The binder covered a broad surface of the flagellar assembly factor FliW from Paenibacillus, made up of hydrophobic strands, the loops around them and a scattering of mostly acidic side chains.

Target sequence: MLEQLNGKAFNLNGSILAFENYNQYELQHIEGMEFAYFQSLDDENIGFVVGVPFVHFKDYTFELSLDDIDQLALSSEEEALVLCIVTVREPFEASTMNLMAPIIINIQNLNGRQIVLPPKYDYNIKTPLFDKSNK

The starting design was an 84-residue minibinder with four helices: MSSGEEGFKSLKELYEAFRNASPEKGEEFYRRLLKRHPDIEPEPFETPEELLRAIIRVLYEISKRKERAMAEYYGGDPYERARR

Predicted starting complex, target first:
């Protein structure tokens, strides 16, 4: 999925918290890797490491609100790509993924939004990405 | 060998996956990152493992900048505030 989107531009509609002035991002991906990088087209110094949460967390699940579905023009779940921001740490094994606020992308029109999930899901903002011994 | 479907449990598994990926695309990715971030000093590399470490260091610097910007913009973690 990610490799097919490599080099394409996405409009995140100012939805990234703390970065509402940045709308368009180019996805950069290395084939075979589960991570990608969103490079802002508005500011060279702005970008985000993202990953597909389902690869790391098989039980990760949520429902989108009707408003979110309408804003993204989603006709089915198959049109949606789910990405979560990764915070890269030193050492790299300490890196985390934000499961509380996925970025939902409509792969047909390349529009997306970061959505903050309702508290009932109780997902963490800084979920350990590399689990050495806990699960 | 499918490594992307299960996620990486260790840095070693990540290095193995990167070594199996296209070296040309990895070097291009690194070059693009450095072009966009000219204040980050490049690290030399001779092996795919060294290249991945260099990439990770740049991504770490970018993550630090993101966290600093969030702290300055919200005076705290914006996701904690949004959860409320």

All structures and outcomes described here were predicted computationally, and none has been tested in the laboratory.

The binder's third helix ran from target Phe92, past Val88 and Thr87, to Ala18 and Phe19. The first two helices met the region around target Ile30, Met33 and Tyr37, and the fourth lay against target Leu17, Met100 and Ile125. Each candidate was made from, and compared with, the best design so far, called the baseline.

Given Ala69Leu, in the third helix, the first candidate was expected to surpass the starting design in binding FliW. Both side chains rested against target Phe19, so the larger leucine probably covered the same aromatic ring more fully. The swap was carried into the baseline.

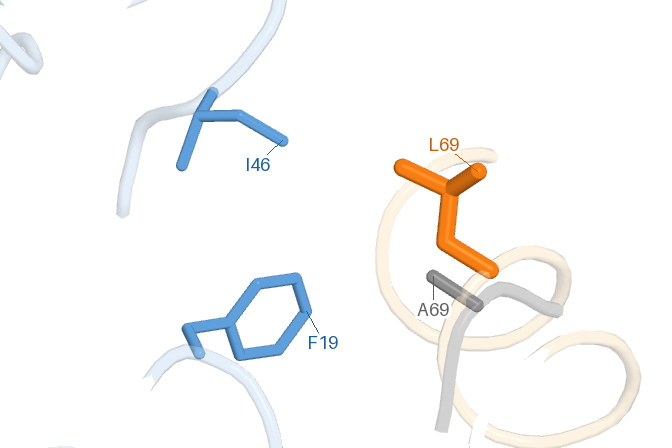
Ala69Leu beside target Phe19 and Ile46, with the old side chain in gray, the new one in orange and target residues in blue. Dashes in these pictures mark polar contacts in a single prediction; the description keeps to bonds found in a majority of the models.

For binding, Arg36Ala in the second helix was predicted to be about neutral. The arginine had formed a salt bridge with target Glu26 and leaned on Gln39, whereas the alanine touched target Glu44. That salt bridge apparently contributed little, as is common for charge pairs open to water. The baseline was retained.

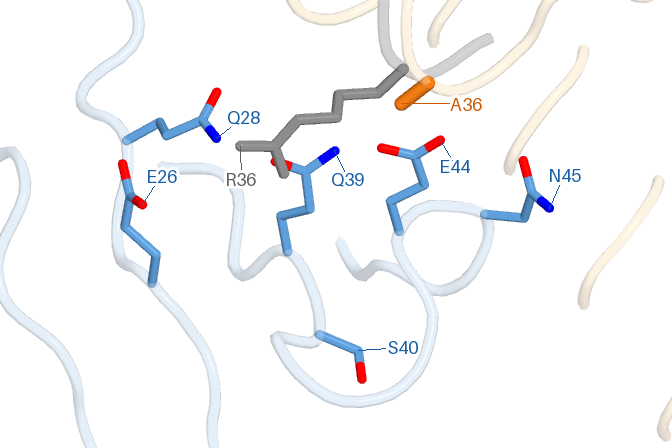
Arg36Ala near target Glu26, Gln39 and Glu44.

Once Leu52Met, Ile62Val and Glu67Leu were introduced into the third helix, predicted binding became far weaker. In the baseline, Leu52 had grazed target Met33, Ile62 had rested on target Tyr37, and Glu67 had paired with target Arg89. The candidate could not be placed reliably on FliW and was dropped. Reduced packing and a lost charge pair were plausible causes, but no swap could be singled out.

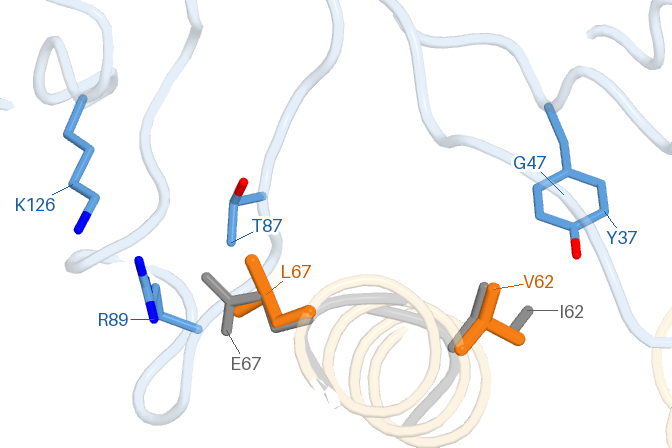
Glu67Leu and Ile62Val with target Tyr37, Arg89 and Lys126.

Relative to the baseline, Gly26Tyr, Ile56Thr and Glu67Arg were predicted to strongly disfavor complex formation. No dependable binding arrangement emerged, and the swaps were discarded. Tyrosine may have crowded target Ile30 beside the second helix, threonine offered less hydrophobic surface to target Phe92, and arginine may have repelled target Arg89, the former partner of Glu67.

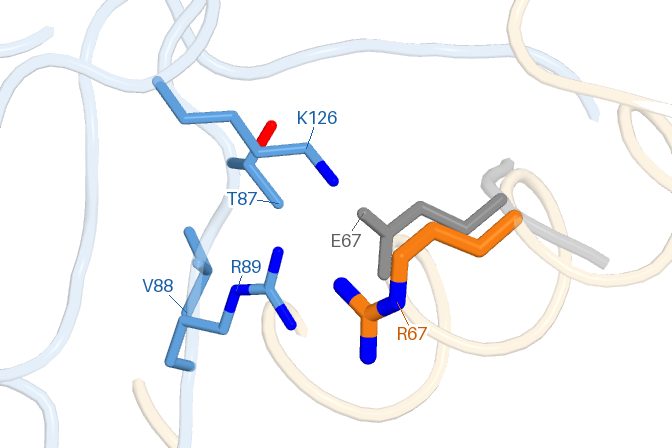
Glu67Arg with target Thr87, Arg89 and Lys126.

With Glu5Ser and Gly7Ala in the N-terminal loop, the candidate was expected to roughly equal the baseline in binding. Position 5 went from no lasting contact to brushing target Val55 and Lys58. Ala7 settled against target Val55 and His56, which the glycine had only skimmed, and formed a backbone hydrogen bond with Val55. These added contacts brought no evident benefit, and neither swap was kept.

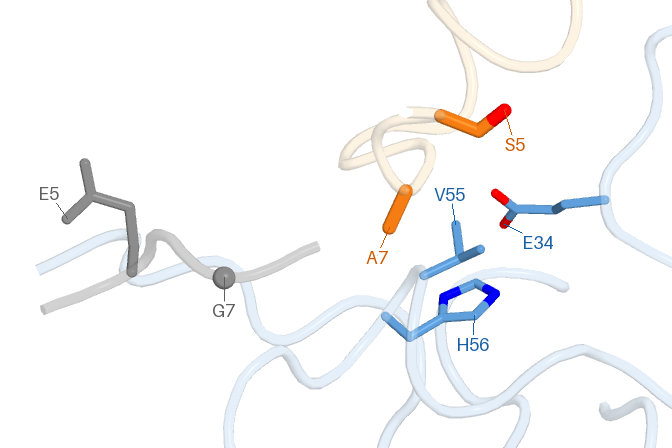
Gly7Ala and Glu5Ser near target Val55 and His56, with the old binder overlaid on the new pose.

Gly4Ser, in the same loop, was computed to be essentially neutral for binding. Neither residue made a persistent contact with FliW, so the added hydroxyl presumably had little to act on. The baseline did not change.

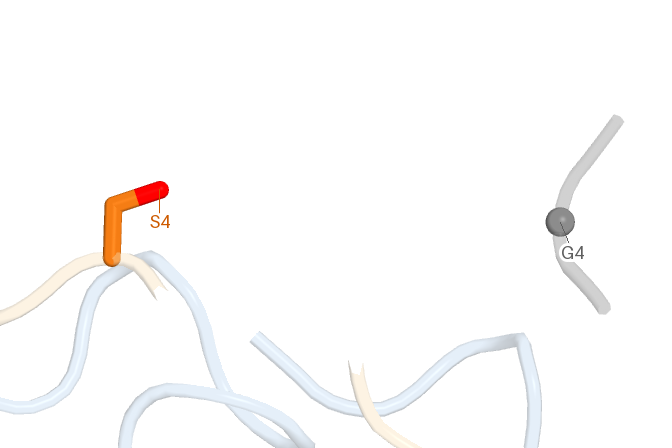
Gly4Ser, with the old binder overlaid on the new pose and no target residue close enough to draw.

After Arg32Asn and Leu69Val were introduced, the design became a weaker binder in the prediction. In the second helix, position 32 lost its light touch on target Gln28. Val69 still met target Phe19, but valine is shorter than leucine and less suited to a helix. Either swap could have been responsible, and both were rejected.

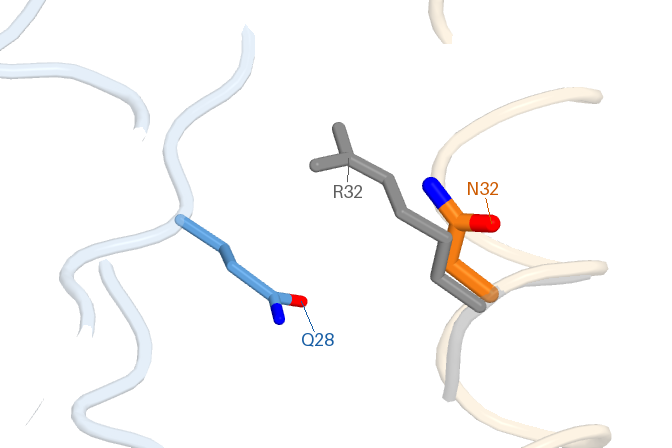
Arg32Asn beside target Gln28.

Compared with the baseline, Leu59Tyr in the third helix seemed to leave modelled complex formation unaffected. The tyrosine kept the leucine's contacts with target Val49 and Val88 and also reached Met33 and Phe35. Elsewhere, binder Lys25 lost its salt bridge to target Glu3 and binder Phe29 left target Tyr37, which may have offset the gain. Leucine stayed.

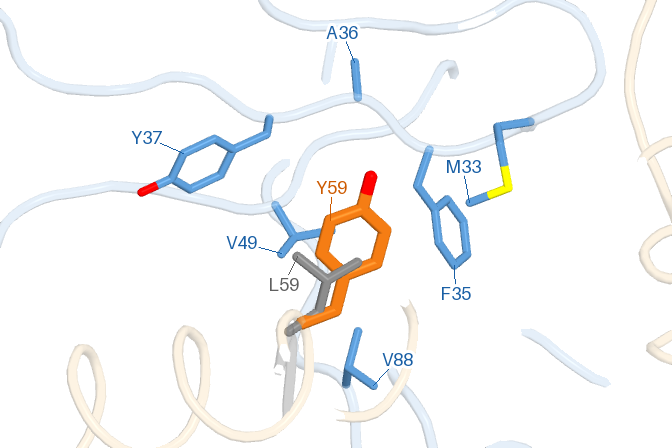
Leu59Tyr among target Met33, Phe35, Val49 and Val88.

Given Glu5Ser, Lys9Arg and Arg83Glu, the candidate was expected to bind about as well as the baseline. In the N-terminal loop, Ser5 made only glancing contacts, while Arg9 gained a salt bridge to target Glu34. In the fourth helix, position 83 gave up its contact with target Met100. The effects may have cancelled or each been small, and the swaps were not adopted.

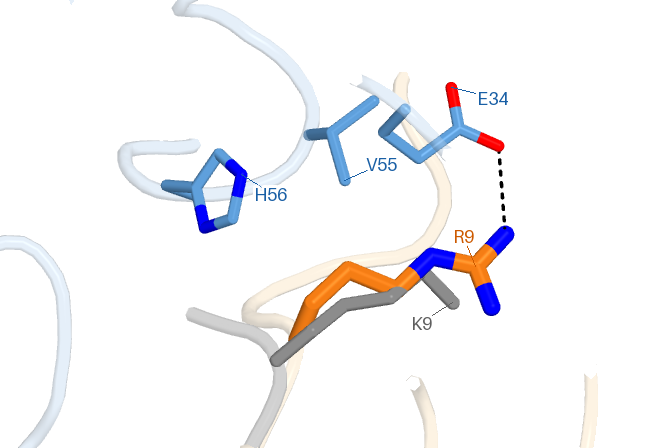
Lys9Arg with target Glu34, Val55 and His56.

For predicted binding, the combination of Ser10Ile, Tyr60Asn and Pro78Met was highly detrimental. Ile10, in the loop, pressed more closely on target Phe130, and Met78, in the fourth helix, still met target Leu17. Asn60 kept the tyrosine's partners, target Val88, Arg89 and Glu90, and added a hydrogen bond to the Val88 backbone. However, the binder shifted, and its Tyr79 lost hold of target Gln114. Removing a broad ring or a rigid proline may have unsettled the fit. The candidate was set aside.

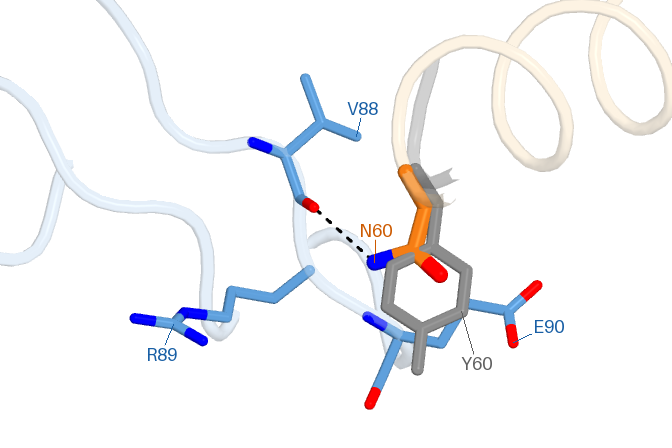
Tyr60Asn against target Val88, Arg89 and Glu90.

Once His37Phe and Pro78Ala were in place, computed binding weakened. Binder His37, in the loop after the second helix, had hydrogen-bonded to target Tyr37, whereas phenylalanine could only lie against it. Ala78 scarcely reached target Leu17, and neighboring Tyr79 traded its hydrogen bond with target Gln114 for one with Asn98. Either site could have explained the decline, and neither swap was retained.

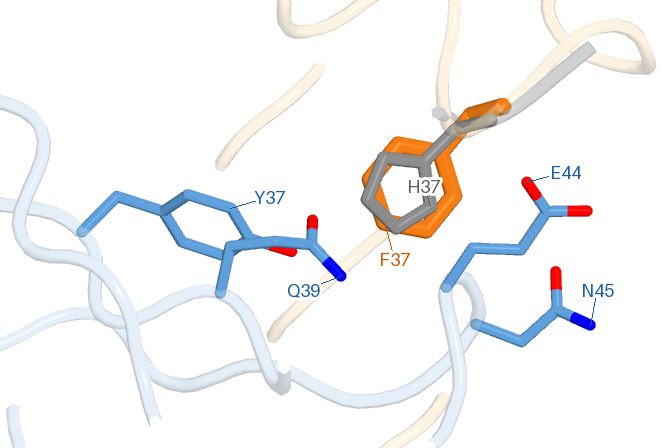
His37Phe beside target Tyr37 and Asn45.

Relative to the baseline, Arg36Ala, Ile56Leu and Tyr73Lys were predicted to favor complex formation. In the third helix, Tyr73 had lacked a stable partner, but Lys73 formed a salt bridge with target Glu20 and lay along Ala18, hydrogen-bonding to its backbone. Leu56 preserved the contact with target Phe92. Since Arg36Ala alone had been neutral, the lysine was a plausible source of the gain, although it was not tested separately. All three swaps entered the baseline.

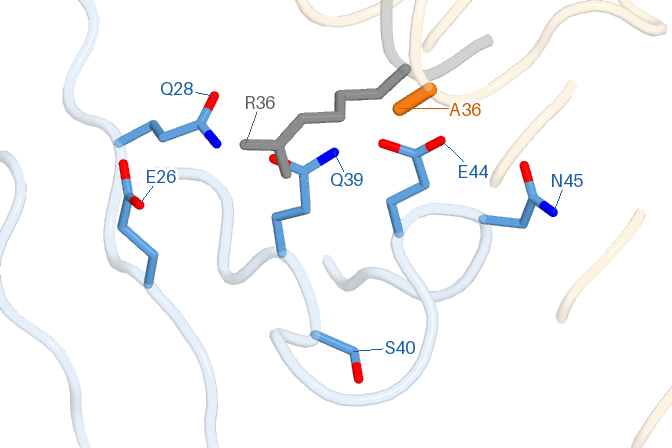
Arg36Ala with target Gln39, Glu44 and Asn45.

With Lys35Arg, Ser63Thr and Ala82Trp, the candidate was expected to fall short of the baseline in binding. Position 35 stayed at the edge of target Glu44, and position 82, in the fourth helix, switched from target Leu17 to Val116. Thr63 kept the serine's hydrogen bond to the backbone of target Val88, but nearby binder Lys66 and Glu67 lost their links to target Thr87 and Lys126. Extra bulk at 63 or 82 may have disturbed the fit, and the baseline stood.

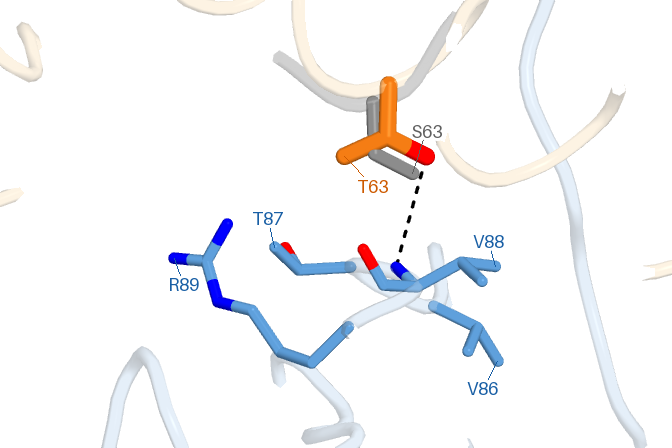
Ser63Thr against target Thr87 and Val88.

For binding to FliW, Leu14Val and Lys66Arg together were predicted to be beneficial. Val14, in the first helix, kept the contacts with target Met33 and Phe92 and added Phe130. Arg66, in the third, stayed on target Phe19 and reached Ile85, giving up the lysine's contact with Phe48 and hydrogen bond to Thr87. Better packing at either site may have outweighed that bond. Both swaps were carried forward.

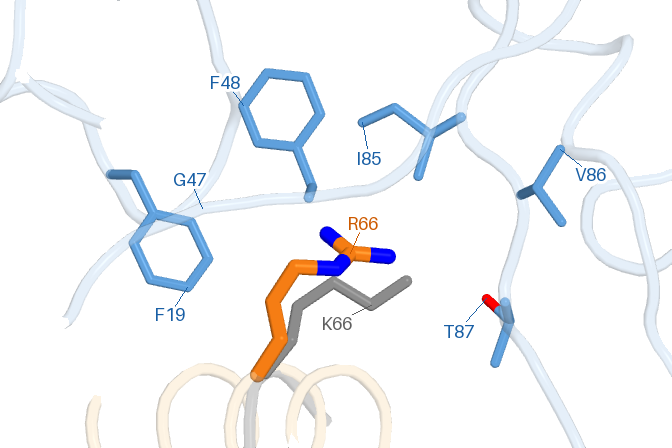
Lys66Arg among target Phe19, Phe48, Ile85 and Thr87.

After Gly4Ser, Arg53Met and Glu61Lys were introduced, modelled binding was neither appreciably tighter nor weaker. None of these positions held a steady contact with FliW before or after, which probably explained why even a charge reversal in the third helix was tolerated. The swaps were not kept.

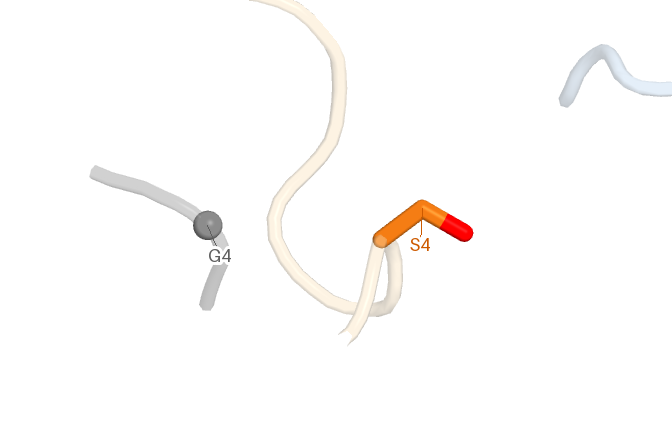
Gly4Ser with the old binder superimposed on the new pose and no target residue in range.

Against the same baseline, Gly4Ser, Ser22Asp and Glu61Lys seemed to leave predicted complex formation unchanged. Positions 4 and 61 again had no lasting partner, and loop residue Asp22 only grazed target Glu31, as the serine had. A new salt bridge between binder Arg57 and target Glu90 gave no apparent advantage, and the baseline remained.

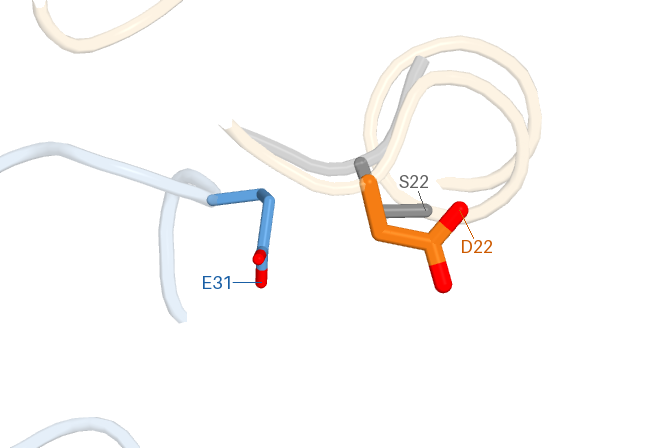
Ser22Asp near target Glu31.

Given Lys35Leu, Ala36Thr and Ala82Leu, the candidate was expected to bind less well than the baseline. Leu35 lost a faint contact with target Glu44, Thr36 moved from that residue to a hydrogen bond with target Gln39, and Leu82 touched target Leu17 as well as Val116. Binder His37 and Arg65 disengaged from target Asn45, and binder Tyr79 from target Met100, but other contacts formed, so the cause was unclear. The candidate was dropped.

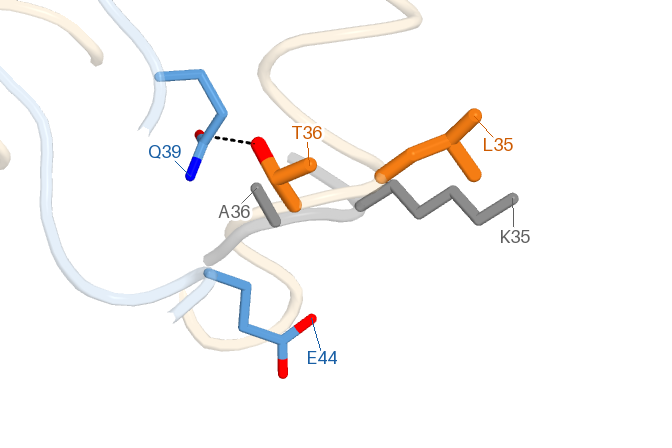
Ala36Thr and Lys35Leu beside target Gln39 and Glu44.

Ser63Met, in the third helix, was computed to be severely detrimental to binding. The serine had fitted against target Thr87 and Val88 and hydrogen-bonded to the Val88 backbone. Methionine kept only the Thr87 contact, and distant interactions also disappeared, including the bond from binder His37 to target Tyr37. The long side chain, lacking a hydroxyl, probably wedged the helix away from the surface. Serine was retained.

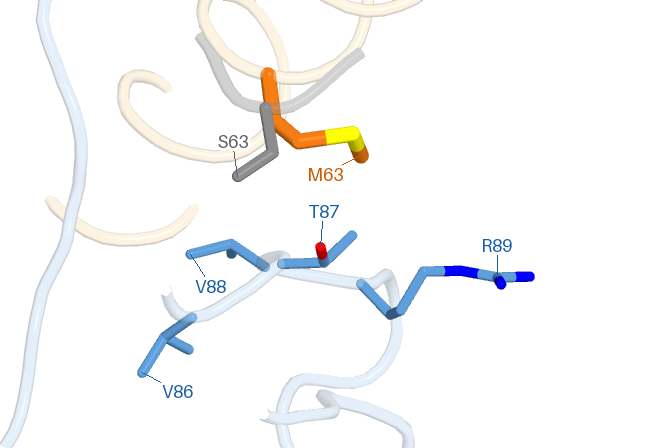
Ser63Met against target Thr87 and Val88.

Once His37Thr and Tyr79Gln were introduced, the design was predicted to be a weaker binder. Thr37 lost the histidine's contacts with target Tyr37 and Asn45. Gln79 still touched target Leu17 and Ile125 and bonded to Asn98, but no longer reached Met100, Ala101 or Gln114. Both swaps removed a ring that combined packing with a hydrogen bond, so either may have mattered. Neither was adopted.

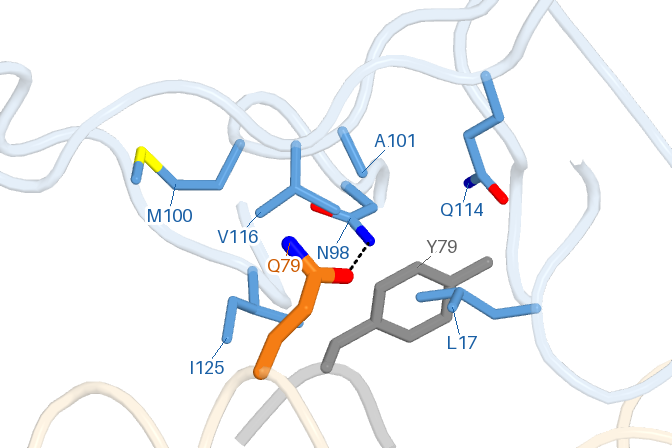
Tyr79Gln among target Leu17, Asn98, Met100, Gln114 and Ile125.

The best design overall carried Leu14Val, Arg36Ala, Ile56Leu, Lys66Arg, Ala69Leu and Tyr73Lys. It was predicted to bind far better than the starting design, and its interface was modelled with confidence.

Final sequence: MSSGEEGFKSLKEVYEAFRNASPEKGEEFYRRLLKAHPDIEPEPFETPEELLRAILRVLYEISKRRERLMAEKYGGDPYERARR

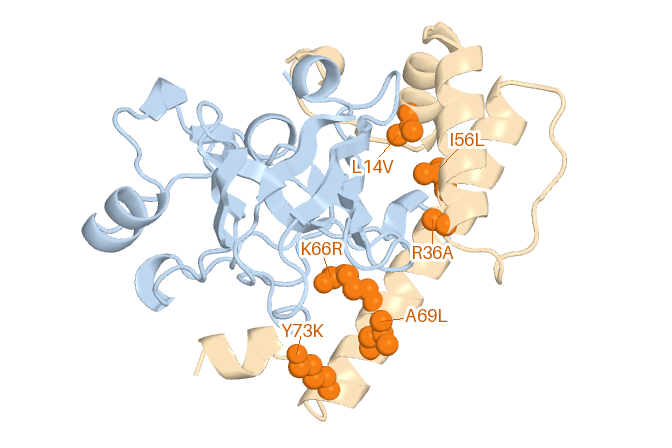
The final complex, with FliW in pale blue, the binder in pale orange and the side chains that differ from the start as orange spheres.

Taken together, the predictions favored a closely seated third helix with a small hydroxyl side chain, Ser63, against the backbone of target Val88. Hydrophobic binder residues flanked it: Leu56 on target Phe92, Leu59 and Tyr60 on target Val88, Ile62 on target Tyr37, and Leu69 and Met70 on target Phe19. Leucine at 69 was the only gain isolated by a single swap. The preferred designs also paired an acid at 67 with target Arg89 and Lys126, placed a lysine at 73 by target Glu20, and laid an arginine at 66 along target Phe19 and Ile85. Beyond that helix, they kept an aliphatic residue at 14 and hydrogen-bonding rings at 37 and 79, facing target Tyr37 and Gln114 respectively.

The clearest feature to avoid was a long side chain such as methionine at binder position 63. On the weaker evidence of combined swaps, the predictions also disfavored removing the binder's Glu67, Tyr60, His37, Pro78 or Tyr79, or enlarging Ala82. Swaps at binder positions 4, 5 and 7, and at the non-contacting positions 53 and 61, offered no predicted benefit.